Mutations in a minibinder against a DUF721 domain-containing protein from Spirochaetota

Target: MSLDFRKSLIFIKFNVMEIIRSTLFDLLNKKGFYEKILELDAVEIYNDLVKNQFSALKESKAVGINKGLLTVHAPDSVLNYEVFVHKRALIQKINQILGKKLVNDIIVRIGG

Starting binder: DKLEKLKALRAGLEFLGAAYDRFDAKMDAAVEESAESGDEEPLLELAREVLAIMKEKIDRLDARADKILGQ

Predicted starting complex, target first:
Amino acid sequence: MSLDFRKSLIFIKFNVMEIIRSTLFDLLNKKGFYEKILELDAVEIYNDLVKNQFSALKESKAVGINKGLLTVHAPDSVLNYEVFVHKRALIQKINQILGKKLVNDIIVRIGG
Amino acid sequence: DKLEKLKALRAGLEFLGAAYDRFDAKMDAAVEESAESGDEEPLLELAREVLAIMKEKIDRLDARADKILGQ
Repeated sequence: MSLDFRKSLIFIKFNVMEIIRSTLFDLLNKKGFYEKILELDAVEIYNDLVKNQFSALKESKAVGINKGLLTVHAPDSVLNYEVFVHKRALIQKINQILGKKLVNDIIVRIGG
Repeated sequence: DKLEKLKALRAGLEFLGAAYDRFDAKMDAAVEESAESGDEEPLLELAREVLAIMKEKIDRLDARADKILGQ
């Protein structure tokens, strides 16, 4: 058994795994997939914040984000106002946790 | 809804990453098996299987991503 034979096996394995990695990388770049994952993270961070740190807001829920505008649903006008009052602090904390300025504004809609 | 579809897409990507890691380890094992036997066929057979399975999974994720992200 030669060293050249073992090297050829390693080369085969490397090329196979590289084809797969390259194909997946192309998919991620073409679909804007990473950006959508960050948007999902922003929604989840809001919901964790209101659950854990802004308990007065715990019944509000982030439902999506588009072009930096985070949409939050509140069950009533009292909670709508409470989210509005805390809007700036929430935006700052979300972006801090993300490590990127993704959220520019929060809009609050009454309803579920 | 849209949020749940995005979560499913994220989970699909995580599943692919885990599958990649498992196949990477299996390919290392097949390299050792082939090196010991002097026969490259165990490695080549696994390579064909890995390429086929991963391509199918990536194609499924691609199609799902088109549906969810392609508007």

All structures and changes in binding described here are predictions, not measurements.

1. The starting design, as the current lead, receives K7V, L16Q and Y20H in its first helix. Binder K7 rests on target L40, L16 grazes target L24, and Y20 covers target M17, I20 and R21. When these mutations are applied, binding should weaken sharply, and they are dropped. Q16 settles against target L24, but V7 loses target L40 and H20 loses target R21. Shorter side chains and a polar amide beside a leucine may share the blame.

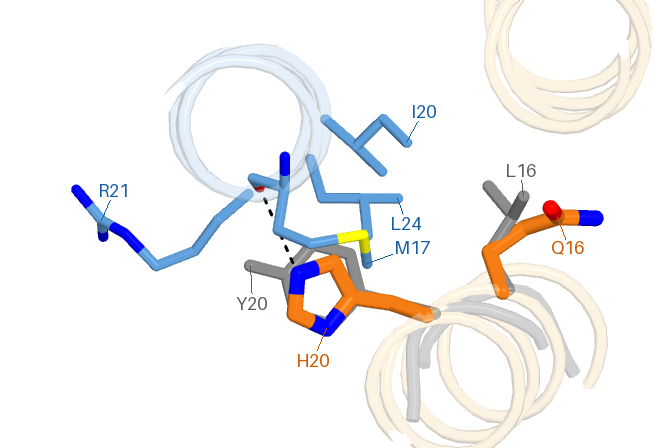
Y20H and L16Q near target M17, I20, R21 and L24, with the old binder laid onto the new pose, old side chains gray, new ones orange and target residues blue. In every panel, a dashed line is a polar contact in that particular model; only those that persist from model to model count as bonds in the text.

2. K7R, L43V and I58A alter binder residues lying against target L40, target L9 and I12, and target T23, respectively. Versus the current lead, this mutant is probably an equally good binder, so the lead stands. R7 adds a salt bridge to target E44, V43 keeps its partners, and A58 only skims the surface. Binder D62 and D66 lose their bridges to target K31, so gains and losses may cancel.

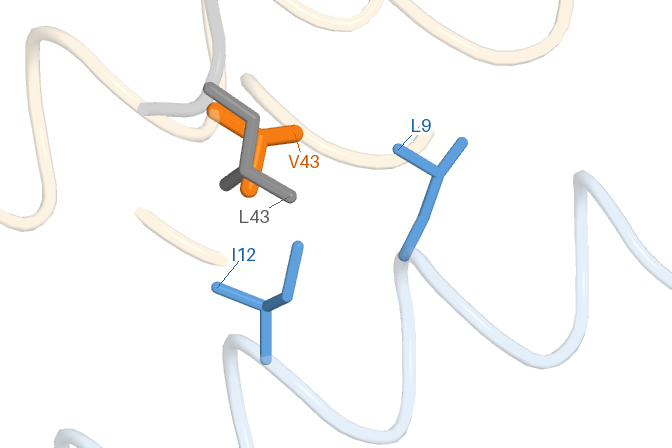
L43V beside target L9 and I12.

3. The next mutant combines L13Y, A47S and V50F. Binder L13 sits on target L24 and L28, while A47 brushes target V16 and V50 brushes target M17 and I20. It is predicted to engage the target as tightly as the current lead does, and is set aside. Y13 adds target F33 and a hydrogen bond to the backbone of target L24, while S47 and F50 make fuller contact. Why this brings no gain is unclear.

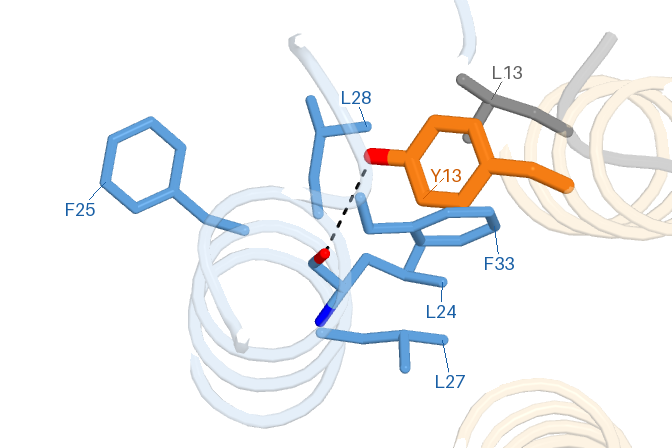
L13Y among target L24, F25, L27, L28 and F33.

4. L13I, E40R and L43I change binder residues touching target L24 and L28, target F5, and target L9 and I12, respectively. With these applied, predicted binding persists essentially unchanged, as does the lead. I13 shifts to target L28, F33 and I37, R40 adds a hydrogen bond to target S8, and I43 also reaches target K13. The leucine sites appear to accept a differently branched hydrocarbon.

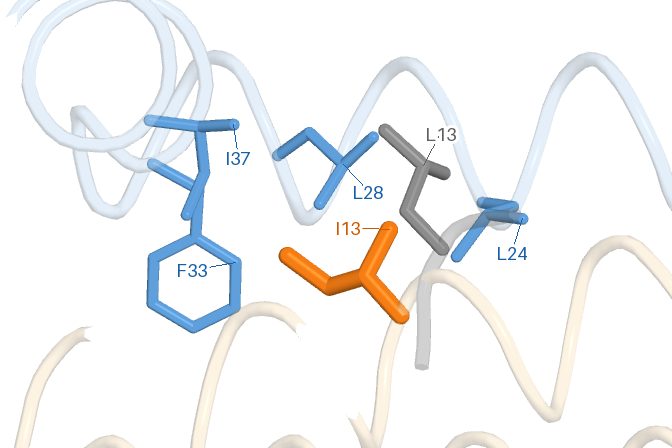
L13I with target L24, L28, F33 and I37.

5. A35L enlarges a binder alanine that skims target M1, F5, R6 and L9, and D62L replaces an aspartate that touches target L27 and pairs with target K31. Versus the current lead, the mutant probably binds equally well and is not kept. L35 fits against target F5, R6 and L9, and L62 against target L27 and K31. Nonpolar contact may make up for the lost salt bridge.

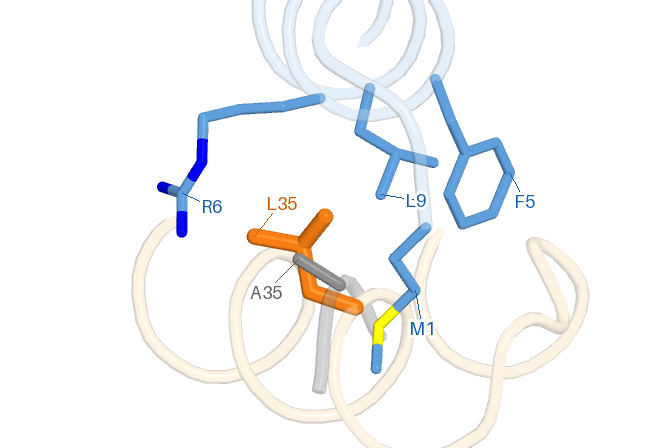
A35L facing target M1, F5, R6 and L9.

6. R10Y and L69T come next. Binder R10 lies across target I37 and L40 and forms salt bridges with target D41 and E44, while L69 touches target K31 and K36. This mutant is expected to engage the target less tightly than the current lead, and is discarded. Y10 retains only target I37, and T69 only target K36. Arginine probably suits this site because it offers both a hydrocarbon stem and a positive tip, although L69T may also contribute.

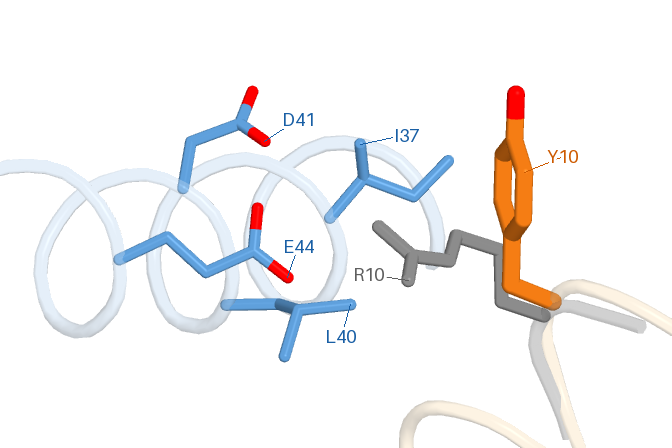
R10Y near target I37, L40, D41 and E44.

7. L13F, V31W and D62Q replace binder residues contacting target L24 and L28, target L9 and K13, and target L27 and K31, respectively. When they are applied, binding should weaken, so the lead stays. F13 trades target L24 for F33, Q62 loses target K31, and W31 moves onto target R6, L9 and I10. Binder E32 also loses its salt bridge to target R6. Since earlier mutants tolerate a ring at 13 and charge loss at 62, the bulky tryptophan is a plausible cause.

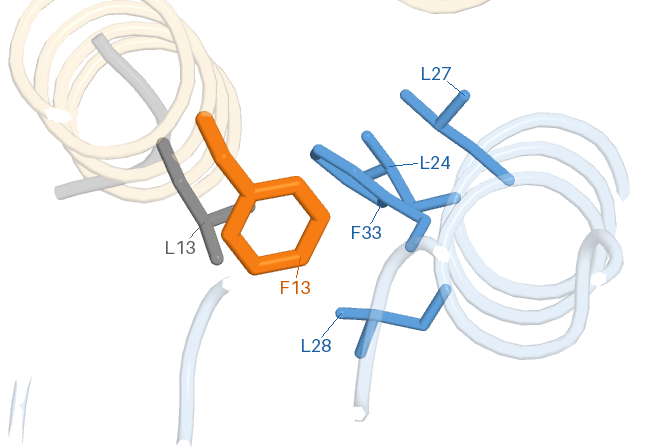
L13F among target L24, L27, L28 and F33.

8. G38D, in the binder's loop, joins E40P and A65M in its second helix. G38 grazes target M1 and F5, E40 rests on target F5, and A65 meets target K31. Versus the current lead, this mutant is probably the stronger binder, and it becomes the lead. M65 spreads over target L27, L28, K31 and F33, while D38 and P40 keep their predecessors' contacts. Flexible methionine may fill a nonpolar patch and proline may steady the start of the helix, but neither effect is isolated.

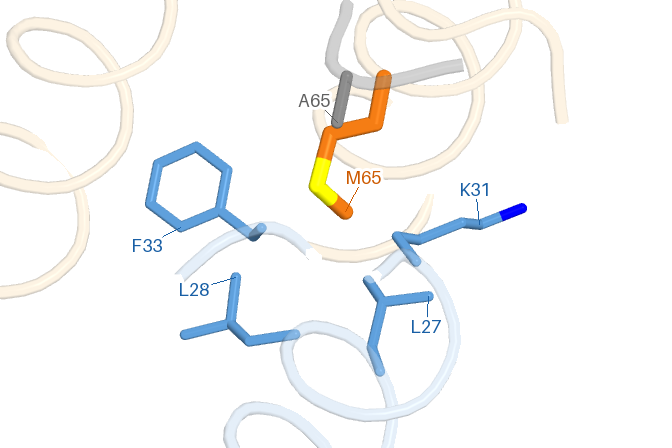
A65M against target L27, L28, K31 and F33.

9. The new lead receives A35L, D38N and L43M. Binder A35 and D38 lightly touch the region around target M1 and F5, and L43 contacts target L9 and I12. The mutant is predicted to bind as tightly as the current lead, which remains. L35 covers target M1, F5, R6 and L9, N38 stays peripheral, and M43 adds target K13. Binder V31, L44 and A47 lose contacts, perhaps offsetting the additions.

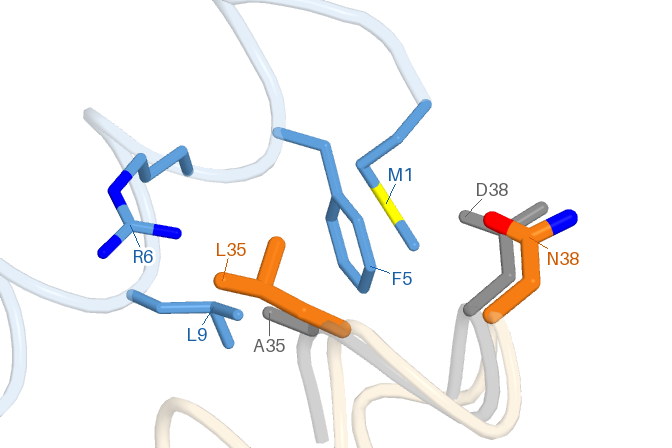
A35L and D38N near target M1, F5, R6 and L9.

10. D39H, P40S and M65F alter binder D39, which brushes target F5, P40, which rests on it, and M65, which spans target L27, L28, K31 and F33. With these applied, binding should weaken greatly, and they are rejected. No reliable bound arrangement emerges, so contacts cannot explain the result. A rigid ring may fit poorly where methionine bends, or the turn between the helices may loosen.

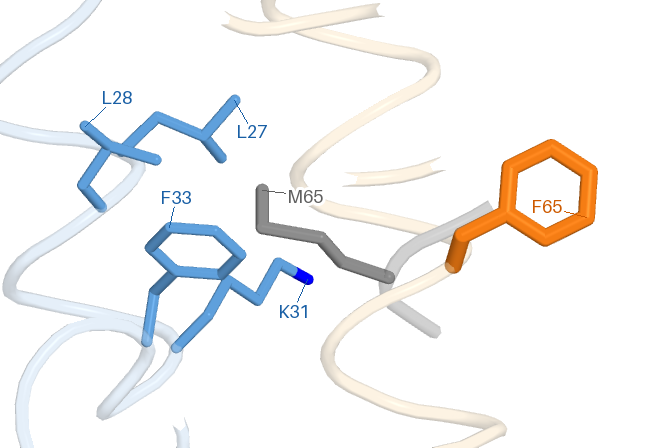
M65F with target L27, L28, K31 and F33, the mutant laid onto the earlier design's pose.

11. L44W and V50I enlarge binder L44, which touches target I12, and V50, which skims target M17 and I20. Versus the current lead, the mutant is probably an equally good binder and is not adopted. W44 still meets only target I12, and I50 just grazes target I20. The extra bulk apparently finds little more surface to cover.

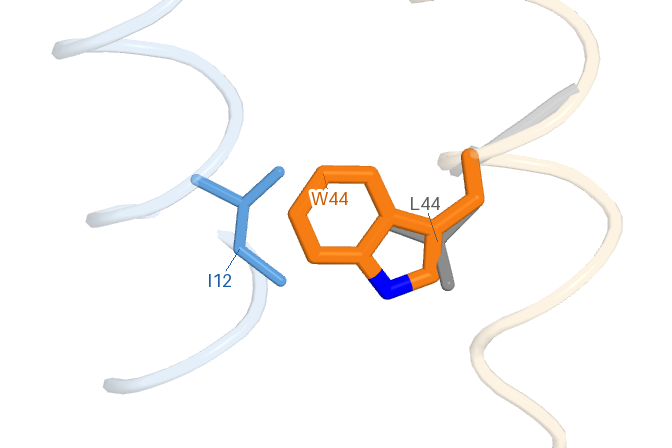
L44W beside target I12.

12. D28S, V31M and L51A follow. Binder D28 pairs with target K13, V31 touches target L9 and K13, and L51 lies on target V16 and I20. The mutant is expected to engage the target as tightly as the current lead, which is retained. S28 hydrogen-bonds to target K13, M31 meets target L9 and I10, and A51 keeps only a faint contact with target I20. The hydrogen bond may partly replace the salt bridge, and position 51 tolerates trimming in this combination.

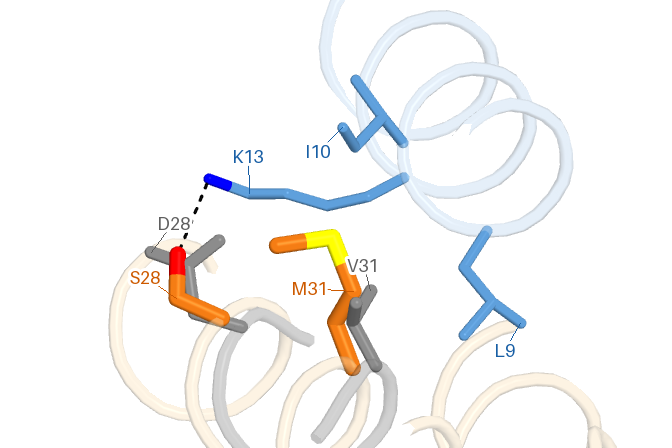
V31M and D28S near target L9, I10 and K13.

13. D39N neutralizes a binder loop residue that grazes target F5, and L69F replaces a leucine touching target F33 and K36. When both are applied, binding should strengthen, and this mutant becomes the lead. N39 stays peripheral and F69 contacts only target K36. Elsewhere, binder L6 gains target K36 and L40, and binder L9 gains target K36, while binder L13 and M65 shed some contacts. The benefit may come from a reseating of the helices rather than from either side chain directly.

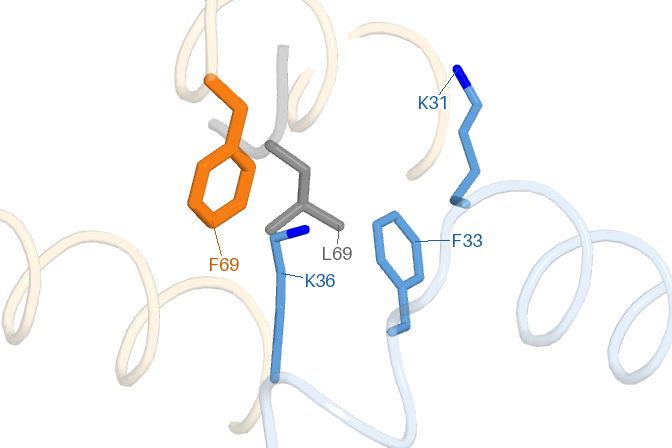
L69F near target K31, F33 and K36.

14. The next mutant carries L16Y, L44V and L51G. Binder L16 brushes target L24, L44 touches target I12, and L51 covers target V16, I19 and I20. Versus the current lead, it is probably the weaker binder and is dropped. Y16 settles on target L24, but V44 and G51 lose lasting contact. Since alanine at 51 is tolerated earlier, the cost may lie in shortening both sites together, or in glycine destabilizing the helix.

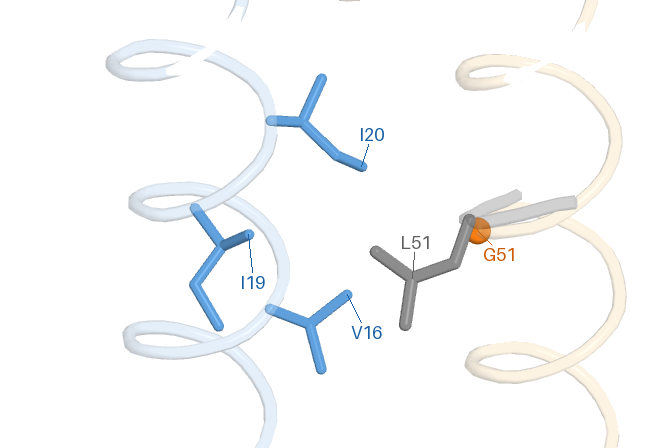
L51G facing target V16, I19 and I20.

15. D28N, A47P and D62T change binder residues contacting target K13, target V16, and target L27 and K31, respectively; both aspartates form salt bridges. The mutant is predicted to engage the target far less tightly than the current lead, and is discarded. Its placement is too uncertain to assign contacts. Each aspartate has been replaced before without a net penalty, which casts suspicion on proline, a helix breaker when placed mid-helix.

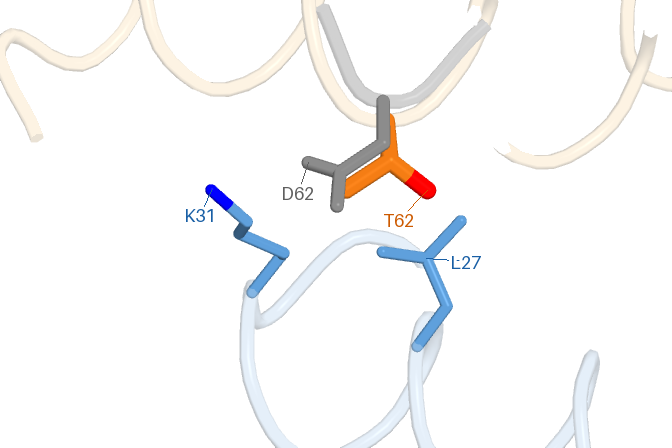
D62T with target L27 and K31, the mutant laid onto the earlier design's pose.

16. L9M and F69M replace binder L9, which sits among target F33, K36 and I37, and binder F69, which rests on target K36. With these applied, binding should weaken, so the lead holds. M69 adds target F33, but M9 keeps only target F33, and binder L6 loses target K36 and L40. Branched leucine and the aromatic ring may together seat this end of the binder better than flexible methionines do.

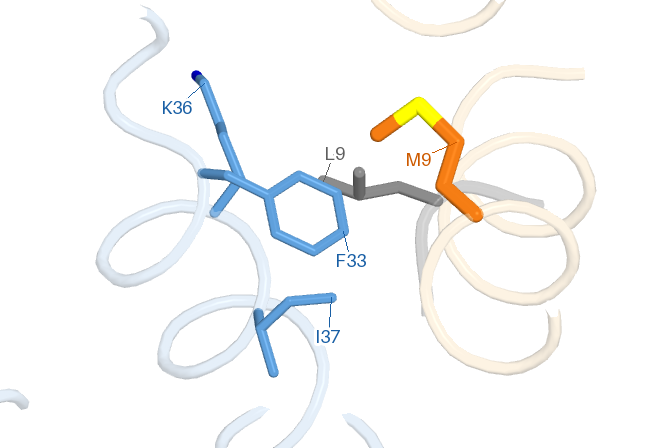
L9M near target F33, K36 and I37.

17. M27Y, E32Q and A47W alter binder residues that touch target K13 and V16, pair with target R6, and touch target V16, respectively. Versus the current lead, this mutant is probably a much weaker binder and is rejected. The prediction yields no dependable complex. Positions 27 and 47 both face target V16, so large rings there may crowd each other, though this remains conjecture.

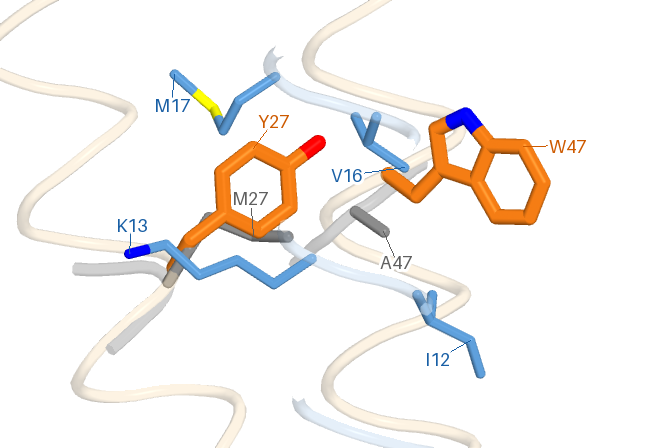
M27Y and A47W near target I12, K13, V16 and M17.

18. K2Y replaces a binder lysine with no lasting target contact, and A35I enlarges an alanine touching target M1. The mutant is expected to engage the target more tightly than the current lead, and takes its place. Y2 hydrogen-bonds to target E39, and I35 contacts target M1 and R6. Earlier mutants with leucine at 35 show no gain, so the tyrosine or isoleucine's particular shape may matter more than bulk alone.

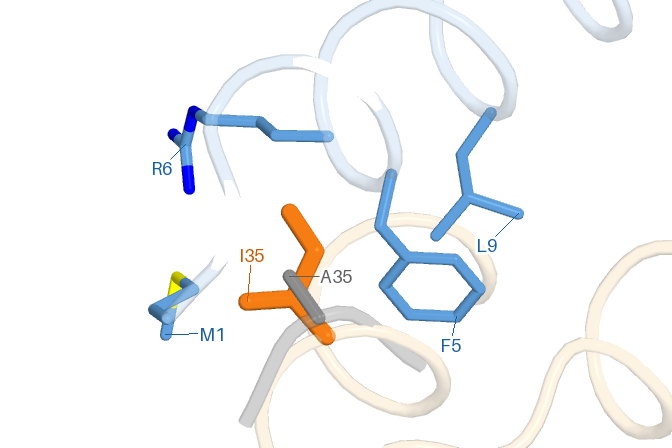
A35I facing target M1, F5, R6 and L9.

19. E32Q, L43K and L44F change binder E32, which now only grazes target R6, L43, which lies on target L9 and I12, and L44, which touches target I12. When they are applied, binding should weaken, and the lead is kept. Q32 loses contact, F44 keeps target I12, and K43 meets target L9, I12 and K13. Valine, isoleucine and methionine are all tolerated at 43, so a positive charge against nonpolar residues and a target lysine is the likeliest fault.

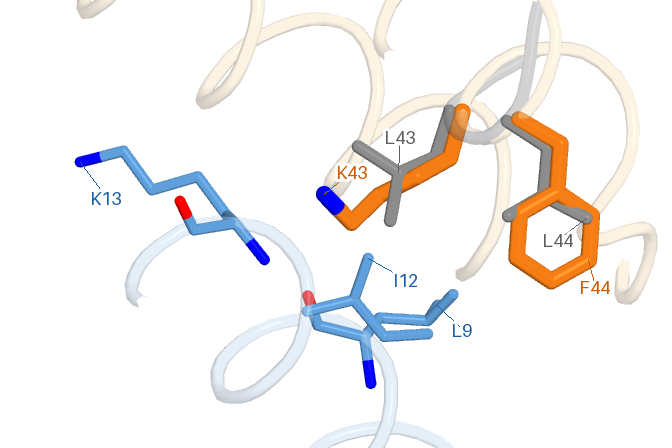
L43K and L44F near target L9, I12 and K13.

The best design comes from mutant 18. It carries K2Y, A35I, G38D, D39N, E40P, A65M and L69F, and is predicted to bind far better than the starting design, with a confidently modelled interface.

Final binder: DYLEKLKALRAGLEFLGAAYDRFDAKMDAAVEESIESDNPEPLLELAREVLAIMKEKIDRLDARMDKIFGQ

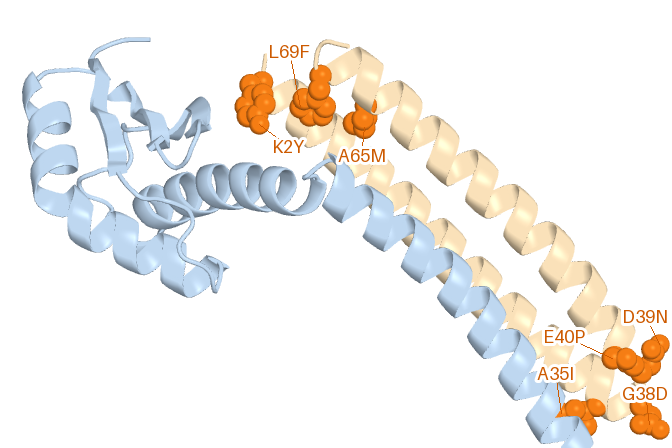
The whole final complex, with the target pale blue, the binder pale orange and side chains that differ from the start shown as orange spheres.

The predictions favor two intact binder helices laying nonpolar side chains along the target's helices. At one end, binder L6, L9, L13, M65 and F69 cover target L28, F33, K36, I37 and L40. In the middle, binder Y20, M27, L51 and M54 cover target V16, M17 and I20, with a small residue at 47. Near the loop, binder V31, I35, P40, L43 and L44 meet target M1, F5, L9 and I12. Binder positions 13 and 43 accept several hydrophobic shapes.

Among polar contacts, the predictions favor arginine at binder position 10, beside target D41 and E44, and tyrosine at 2, reaching target E39. Binder aspartates complement target K13 and K31, though those at 28 and 62 appear replaceable.

They argue against proline or glycine within a helix, lysine at binder position 43, large rings at 27, 31, 47 or 65, and shortened side chains at 7 and 20. Each of these appears only alongside other mutations, so the cautions are inferences, and added contact alone does not ensure better predicted binding.